Biochemist: The target is a putative divalent-cation tolerance protein from Dinoroseobacter, with this sequence: MTEALAPETPLHLSVTCPDVETAKLLGRRALSARLVACANVLPGVSSLYWWQGTLCEDAEVLLSFKTLERHRTALAALIAQGHPYELPAITWIPVAMSDDLVAWITAETEG

The starting binder is a nanobody, numbered sequentially along its chain: DVQLQASGGGSVQAGGSLRLSCVASQNISIIKSLGWYRQVPGSQRERVALILLDETFYAGSVEGRFTISRDNAKNSIYLQMNNLKPEDSAVYYCRAAKRKNYWGQGTQVTVSS

Computed backbone of the complex, before any changes:
Amino acid sequence: MTEALAPETPLHLSVTCPDVETAKLLGRRALSARLVACANVLPGVSSLYWWQGTLCEDAEVLLSFKTLERHRTALAALIAQGHPYELPAITWIPVAMSDDLVAWITAETEG
Amino acid sequence: DVQLQASGGGSVQAGGSLRLSCVASQNISIIKSLGWYRQVPGSQRERVALILLDETFYAGSVEGRFTISRDNAKNSIYLQMNNLKPEDSAVYYCRAAKRKNYWGQGTQVTVSS
Repeated sequence: MTEALAPETPLHLSVTCPDVETAKLLGRRALSARLVACANVLPGVSSLYWWQGTLCEDAEVLLSFKTLERHRTALAALIAQGHPYELPAITWIPVAMSDDLVAWITAETEG
Repeated sequence: DVQLQASGGGSVQAGGSLRLSCVASQNISIIKSLGWYRQVPGSQRERVALILLDETFYAGSVEGRFTISRDNAKNSIYLQMNNLKPEDSAVYYCRAAKRKNYWGQGTQVTVSS
């Protein structure tokens, strides 16, 4: 079990999407809700996985956000609600950031 | 699992129309993302049209000519293709995103000049 993160802890929160349109839609929703400071959309992801005993490969798009721990639950819920997958692979990690970058993220997510 | 059966392809002269159909094995009313993709040999599969939640999206090359629609009662997705051009020739695949991407087997569209 990890310890609870402080609310101001900077996070990268990421999810894979089936296409660029999904990633941009979810990115715009998260920005409009003021839950993230930016959204990065990276196409060209090859996702390899097992499905019912078969090794599958899909082209996917990585959507990544810069946010704070206090927004994590609301952000994850917003992403899951709009995501086409029943179990989207939403993950997050704490990250070190400069004080100026944290201040920017904080200011953009105050609204 | 979602099984998809695509049909309606064929040969047509430039300027003509075709309507593709895709029948799903599951209730599509609960599926948030449904689309049509196409692929020519040697190229990557490209998105042609997409229903994502309540919005539709089209490739720039087909906008104004193609229309995606769904009929939940028939568990079917359609692609109406008007004013077809030779560059629209491809194998067309329907897709549903649910637990993963599920693909139909494809239907060939050939447009002659």

Structural biologist: All structures and changes in binding here are computed predictions, unconfirmed by measurement.

Biochemist: What does L50Y do in the binder's CDR2?

Structural biologist: Predicted affinity decreases sharply. The leucine rests against the target's helical E21, whereas with tyrosine the complex cannot be modelled reliably. The ring may be too bulky, but there are no trustworthy contacts to show it.

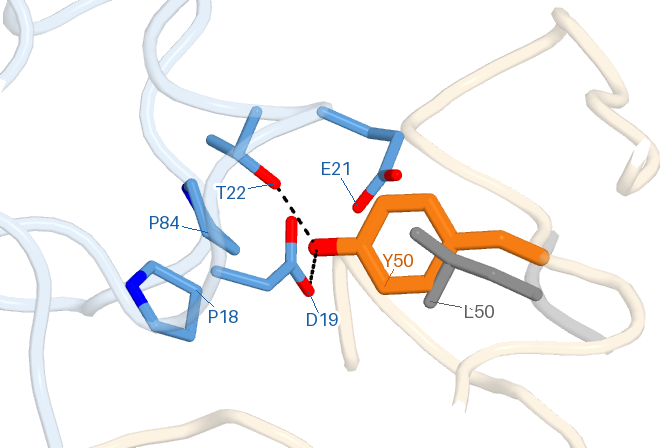
L50Y near target P18, D19, E21, T22 and P84, with the old side chain gray, the new one orange and target residues blue. Each close-up shows one of several predicted models, with close polar atoms joined by dashes; only those that persist from model to model count as bonds in the text.

Biochemist: What about N101F, in CDR3?

Structural biologist: It is predicted to be strongly deleterious. The asparagine lies against D58 on a target strand, and the mutant has no dependable binding pose. A large nonpolar ring is plausibly a poor neighbor for that carboxylate.

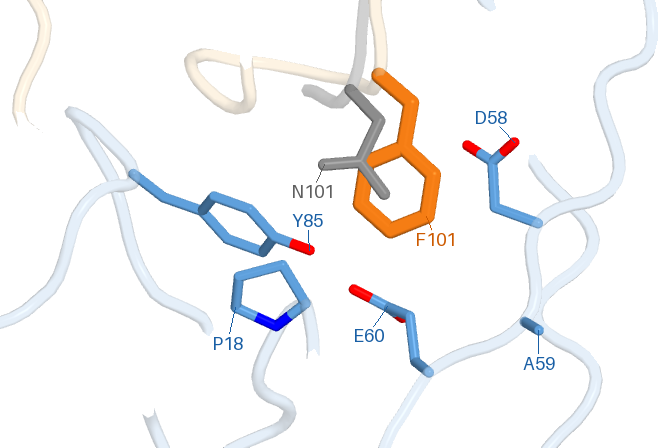
N101F with target P18, D58, A59, E60 and Y85.

Biochemist: And L53F, in CDR2?

Structural biologist: This is predicted to improve binding, and it becomes the baseline. The leucine only grazes target L25, R29 and G82, while phenylalanine settles against G82. Glycine has no side chain, so a flat ring can approach the backbone closely. That seems to outweigh the loss of hydrogen bonds from binder K32 to the backbone of target Q81 and H83.

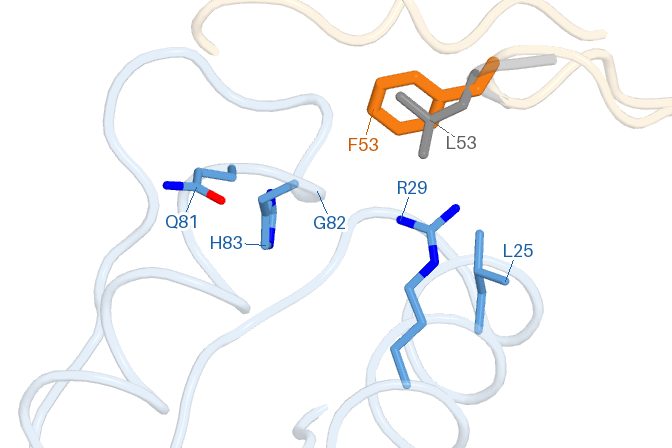
L53F with target L25, R29, Q81, G82 and H83.

Biochemist: How does R95Y, in CDR3, compare with that baseline?

Structural biologist: Predicted affinity decreases. The arginine forms a salt bridge with D19 in a target loop, but tyrosine merely brushes P18 and D19. Binder L50 also loses touch with target E21. The likely cost is giving up a charge pair for little in return.

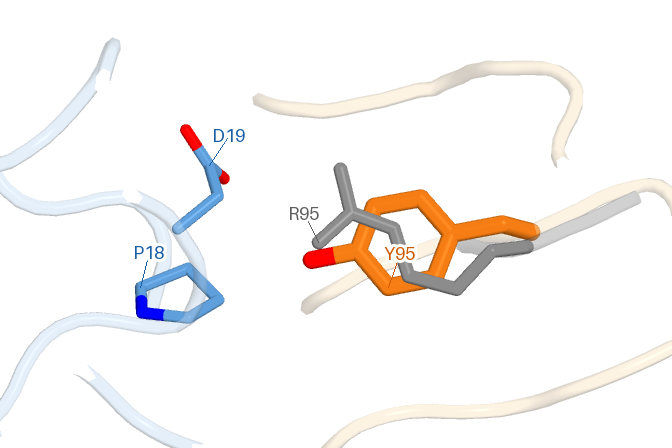
R95Y with target P18 and D19.

Biochemist: What happens with F57I, in CDR2?

Structural biologist: It is predicted to be neutral, so F57 stays. Either side chain leans on target E21, suggesting that this contact needs no aromatic ring. Elsewhere, binder N101 gains contact with target P18, and binder L52 loses it with target T22.

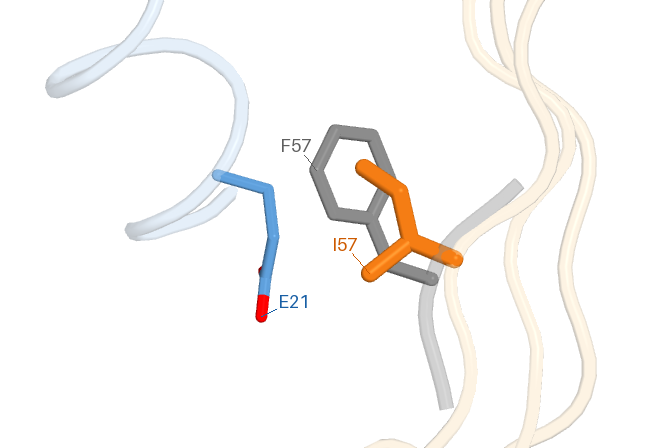
F57I with target E21.

Biochemist: What about K32I + K100F, in CDR1 and CDR3?

Structural biologist: The pair is predicted to impair binding severely. In the baseline, K32 touches target P84, and K100 lies along target Y49 and W51, where a lysine's long chain can suit aromatic faces. The mutant cannot be placed with confidence, and neither mutation can be blamed individually.

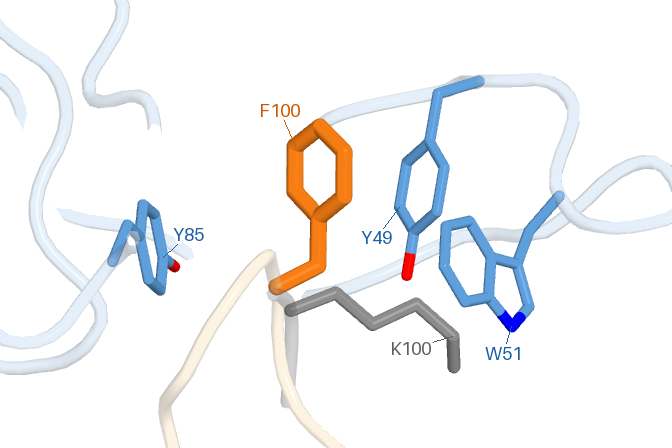
K100F with target Y49, W51 and Y85.

Biochemist: And K32Q + L52N, in CDR1 and CDR2?

Structural biologist: Predicted affinity decreases steeply, again without a credible pose. Binder L52 sits against target T22, L25 and P84, a largely nonpolar patch that asparagine would probably cover poorly. But K32, also beside P84, loses its charge at the same time, so the cause is unresolved.

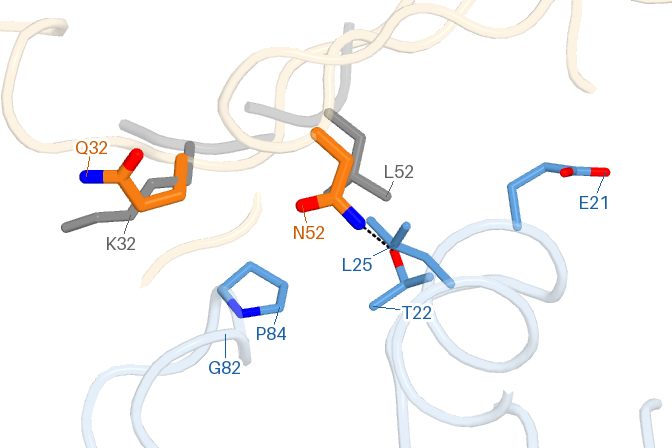
L52N + K32Q with target E21, T22, L25, G82 and P84.

Biochemist: How does L50F + R99P fare?

Structural biologist: It is predicted to be highly deleterious. In the baseline, L50 meets target E21, while R99 in CDR3 contacts target W51 and E86 and forms a salt bridge with the latter. Proline removes that reach and constrains the backbone, and phenylalanine adds bulk. Either could matter, and the modelled complex is too uncertain to say more.

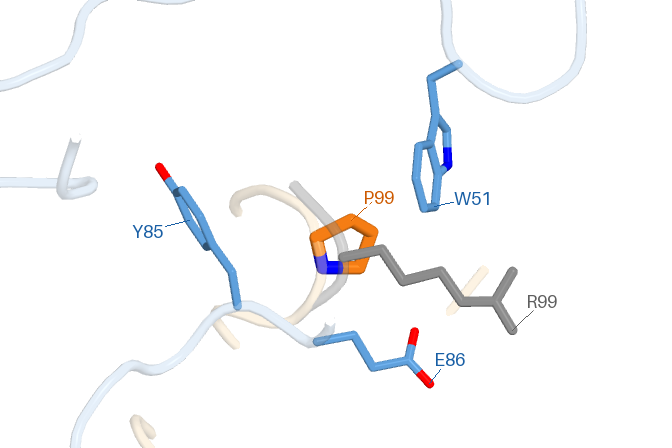
R99P with target W51, Y85 and E86.

Biochemist: What does F53Q + K98E do?

Structural biologist: Predicted affinity decreases. Q53 trades the ring's contact with target G82 for a hydrogen bond to target R29, and binder K32 recovers its bonds to the backbone of target Q81 and H83. In CDR3, E98 keeps the backbone-to-backbone hydrogen bond with target E86, but the lysine's salt bridge gives way to neighboring negative charges. Repulsion is a plausible cause, though the pairing prevents a firm assignment.

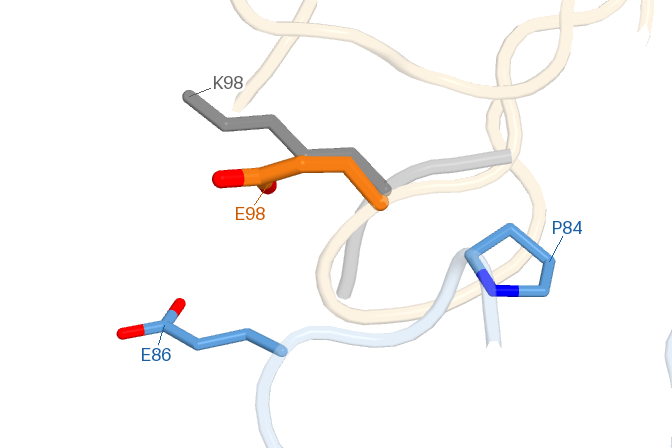
K98E with target P84 and E86.

Biochemist: What about N101Q?

Structural biologist: Predicted affinity increases greatly, making this the new baseline. The asparagine touches and hydrogen-bonds to target D58. Glutamine stays against D58, adds contact with target P18 and bonds instead to the backbone of target A59. Binder R95 also gains a hydrogen bond to the P18 backbone. One extra methylene apparently brings the amide to a better partner, which phenylalanine's ring could not offer.

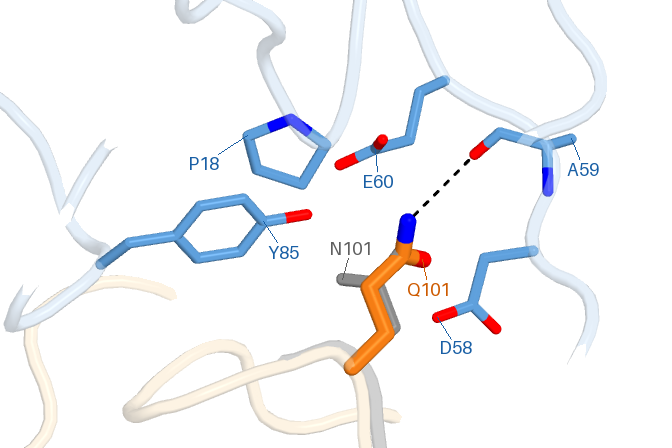
N101Q with target P18, D58, A59, E60 and Y85.

Biochemist: And L50Y on this baseline?

Structural biologist: It is again predicted to impair binding severely. This time there is a usable pose, with tyrosine against target E21 just as leucine is. The contacts themselves do not explain the drop.

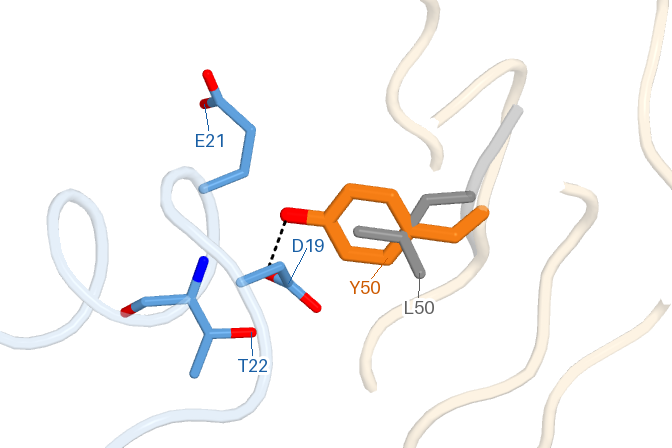
L50Y with target D19, E21 and T22.

Biochemist: What happens with A97M, in CDR3?

Structural biologist: A large decrease in affinity is predicted. Alanine nestles against target P18 and Y85. Methionine keeps those contacts and reaches target P84, but binder K98 loses its salt bridge with target E86. The long side chain may fit awkwardly here, so touching more of the target need not help.

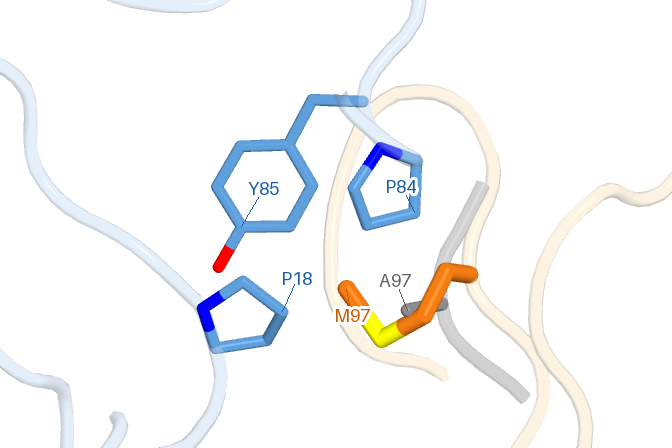
A97M with target P18, P84 and Y85.

Biochemist: How does L50F do alone?

Structural biologist: It is predicted to be deleterious, though less so than tyrosine. The ring retains contact with target E21, while binder L52 loses target L25 and the binder's framework D1 gains a hydrogen bond to target Q52. I infer that a ring at position 50 unsettles the neighboring CDR2 packing.

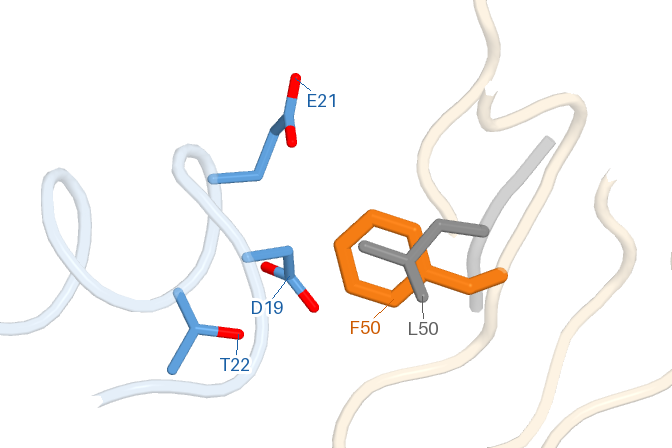
L50F with target D19, E21 and T22.

Biochemist: What about A97V + R99W?

Structural biologist: Together they are predicted to be beneficial, and both enter the baseline. Valine adds target P84 to alanine's contacts with P18 and Y85. Tryptophan keeps arginine's contacts with target W51 and E86 and extends to L87. Neither residue 99 nor binder K98 now forms a salt bridge with E86, so better nonpolar packing may compensate, though the credit cannot be divided. Methionine also reached P84 and cost the K98 bridge, so those changes alone cannot explain both outcomes.

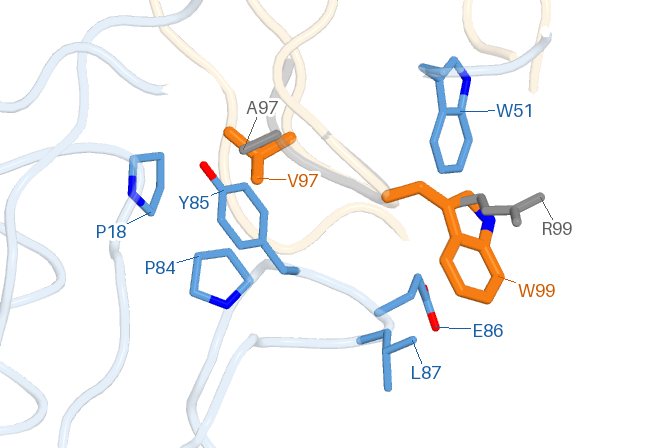
A97V + R99W with target P18, W51, P84, Y85, E86 and L87.

Biochemist: And V97Y + W99H?

Structural biologist: Predicted affinity decreases drastically, and no reliable pose emerges. Tyrosine may overfill valine's place among target P18, P84 and Y85, consistent with the methionine result. Histidine also offers less surface than tryptophan to target W51, E86 and L87. Both explanations remain conjecture.

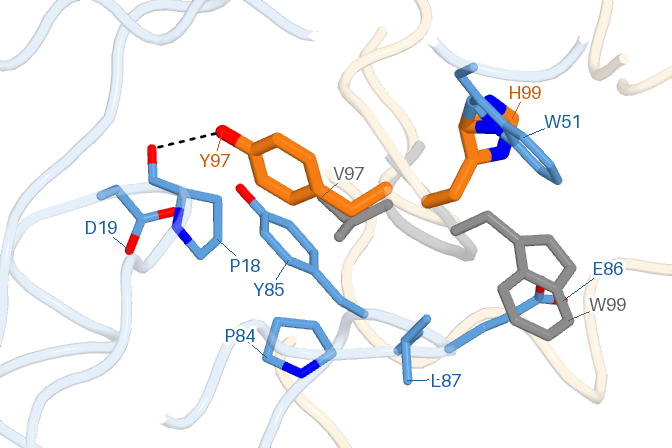
V97Y + W99H with target P18, D19, W51, P84, Y85, E86 and L87.

Biochemist: What does L52I + F53N do?

Structural biologist: The pair is predicted to be neutral and is not kept. Isoleucine retains target T22 and L25 but exchanges P84 for E21. Asparagine replaces the ring's packing with a hydrogen bond to the backbone of target G82. Binder K32 regains its bonds to the backbone of target Q81 and H83, and binder R47 adds packing against E21. Polar contacts may be making up for the ring.

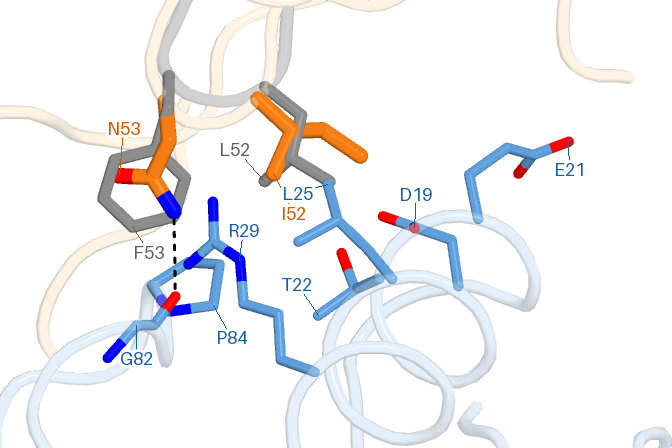
L52I + F53N with target D19, E21, T22, L25, R29, G82 and P84.

Biochemist: And L50I?

Structural biologist: Predicted affinity is essentially unchanged, so leucine stays. Isoleucine contacts target D19 instead of E21, while the binder's framework R47 moves into closer packing with E21. A side chain of leucine's size seems tolerated where the aromatic ones are not.

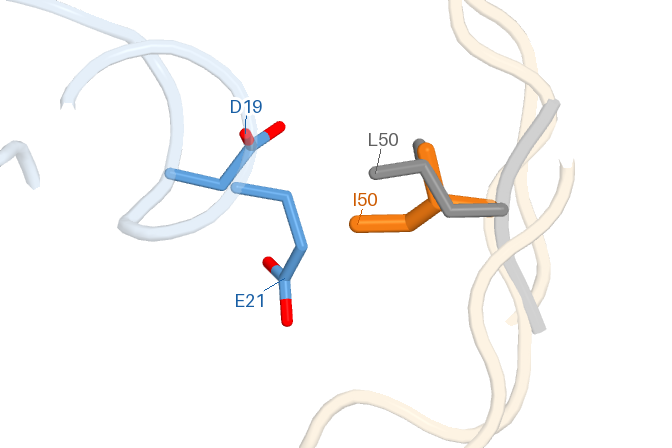
L50I with target D19 and E21.

Biochemist: Which design comes out best overall?

Structural biologist: The one carrying L53F + A97V + R99W + N101Q, which has a confidently modelled interface and is predicted to bind far better than the starting nanobody. Its sequence is: DVQLQASGGGSVQAGGSLRLSCVASQNISIIKSLGWYRQVPGSQRERVALILFDETFYAGSVEGRFTISRDNAKNSIYLQMNNLKPEDSAVYYCRAVKWKQYWGQGTQVTVSS

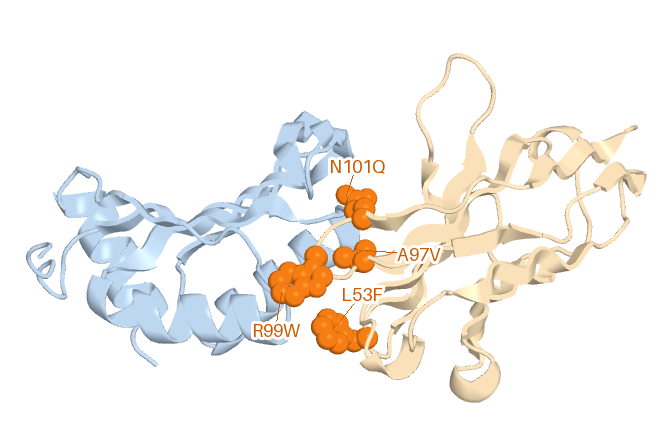
The whole final complex, with the target pale blue, the binder pale orange and side chains that differ from the start as orange spheres.

Biochemist: What does this target want from a binder?

Structural biologist: In CDR3, the predictions favor glutamine at 101, reaching the backbone of target A59, and arginine at 95, paired with target D19. They favor compact valine at 97, against target P18, P84 and Y85, together with tryptophan at 99, across target W51, E86 and L87. The best design also keeps K98 bonded to the target's E86 backbone, K100 along target Y49 and W51, and K32 by target P84, although those lysines are only changed in paired mutations.

In CDR2, the predictions favor leucine or isoleucine at 50 and accept phenylalanine or isoleucine at 57, near target E21, which forms a salt bridge with binder R47. An aliphatic residue at 52 appears to suit target T22 and L25. Phenylalanine at 53 suits target G82, though asparagine does about as well alongside I52.

The predictions argue against aromatic rings at binder position 50, tyrosine at 95, methionine at 97 and phenylalanine at 101. More tentatively, from paired mutations, they discourage asparagine at 52, tyrosine at 97, proline or histidine at 99, and a negative charge at 98 facing target E86.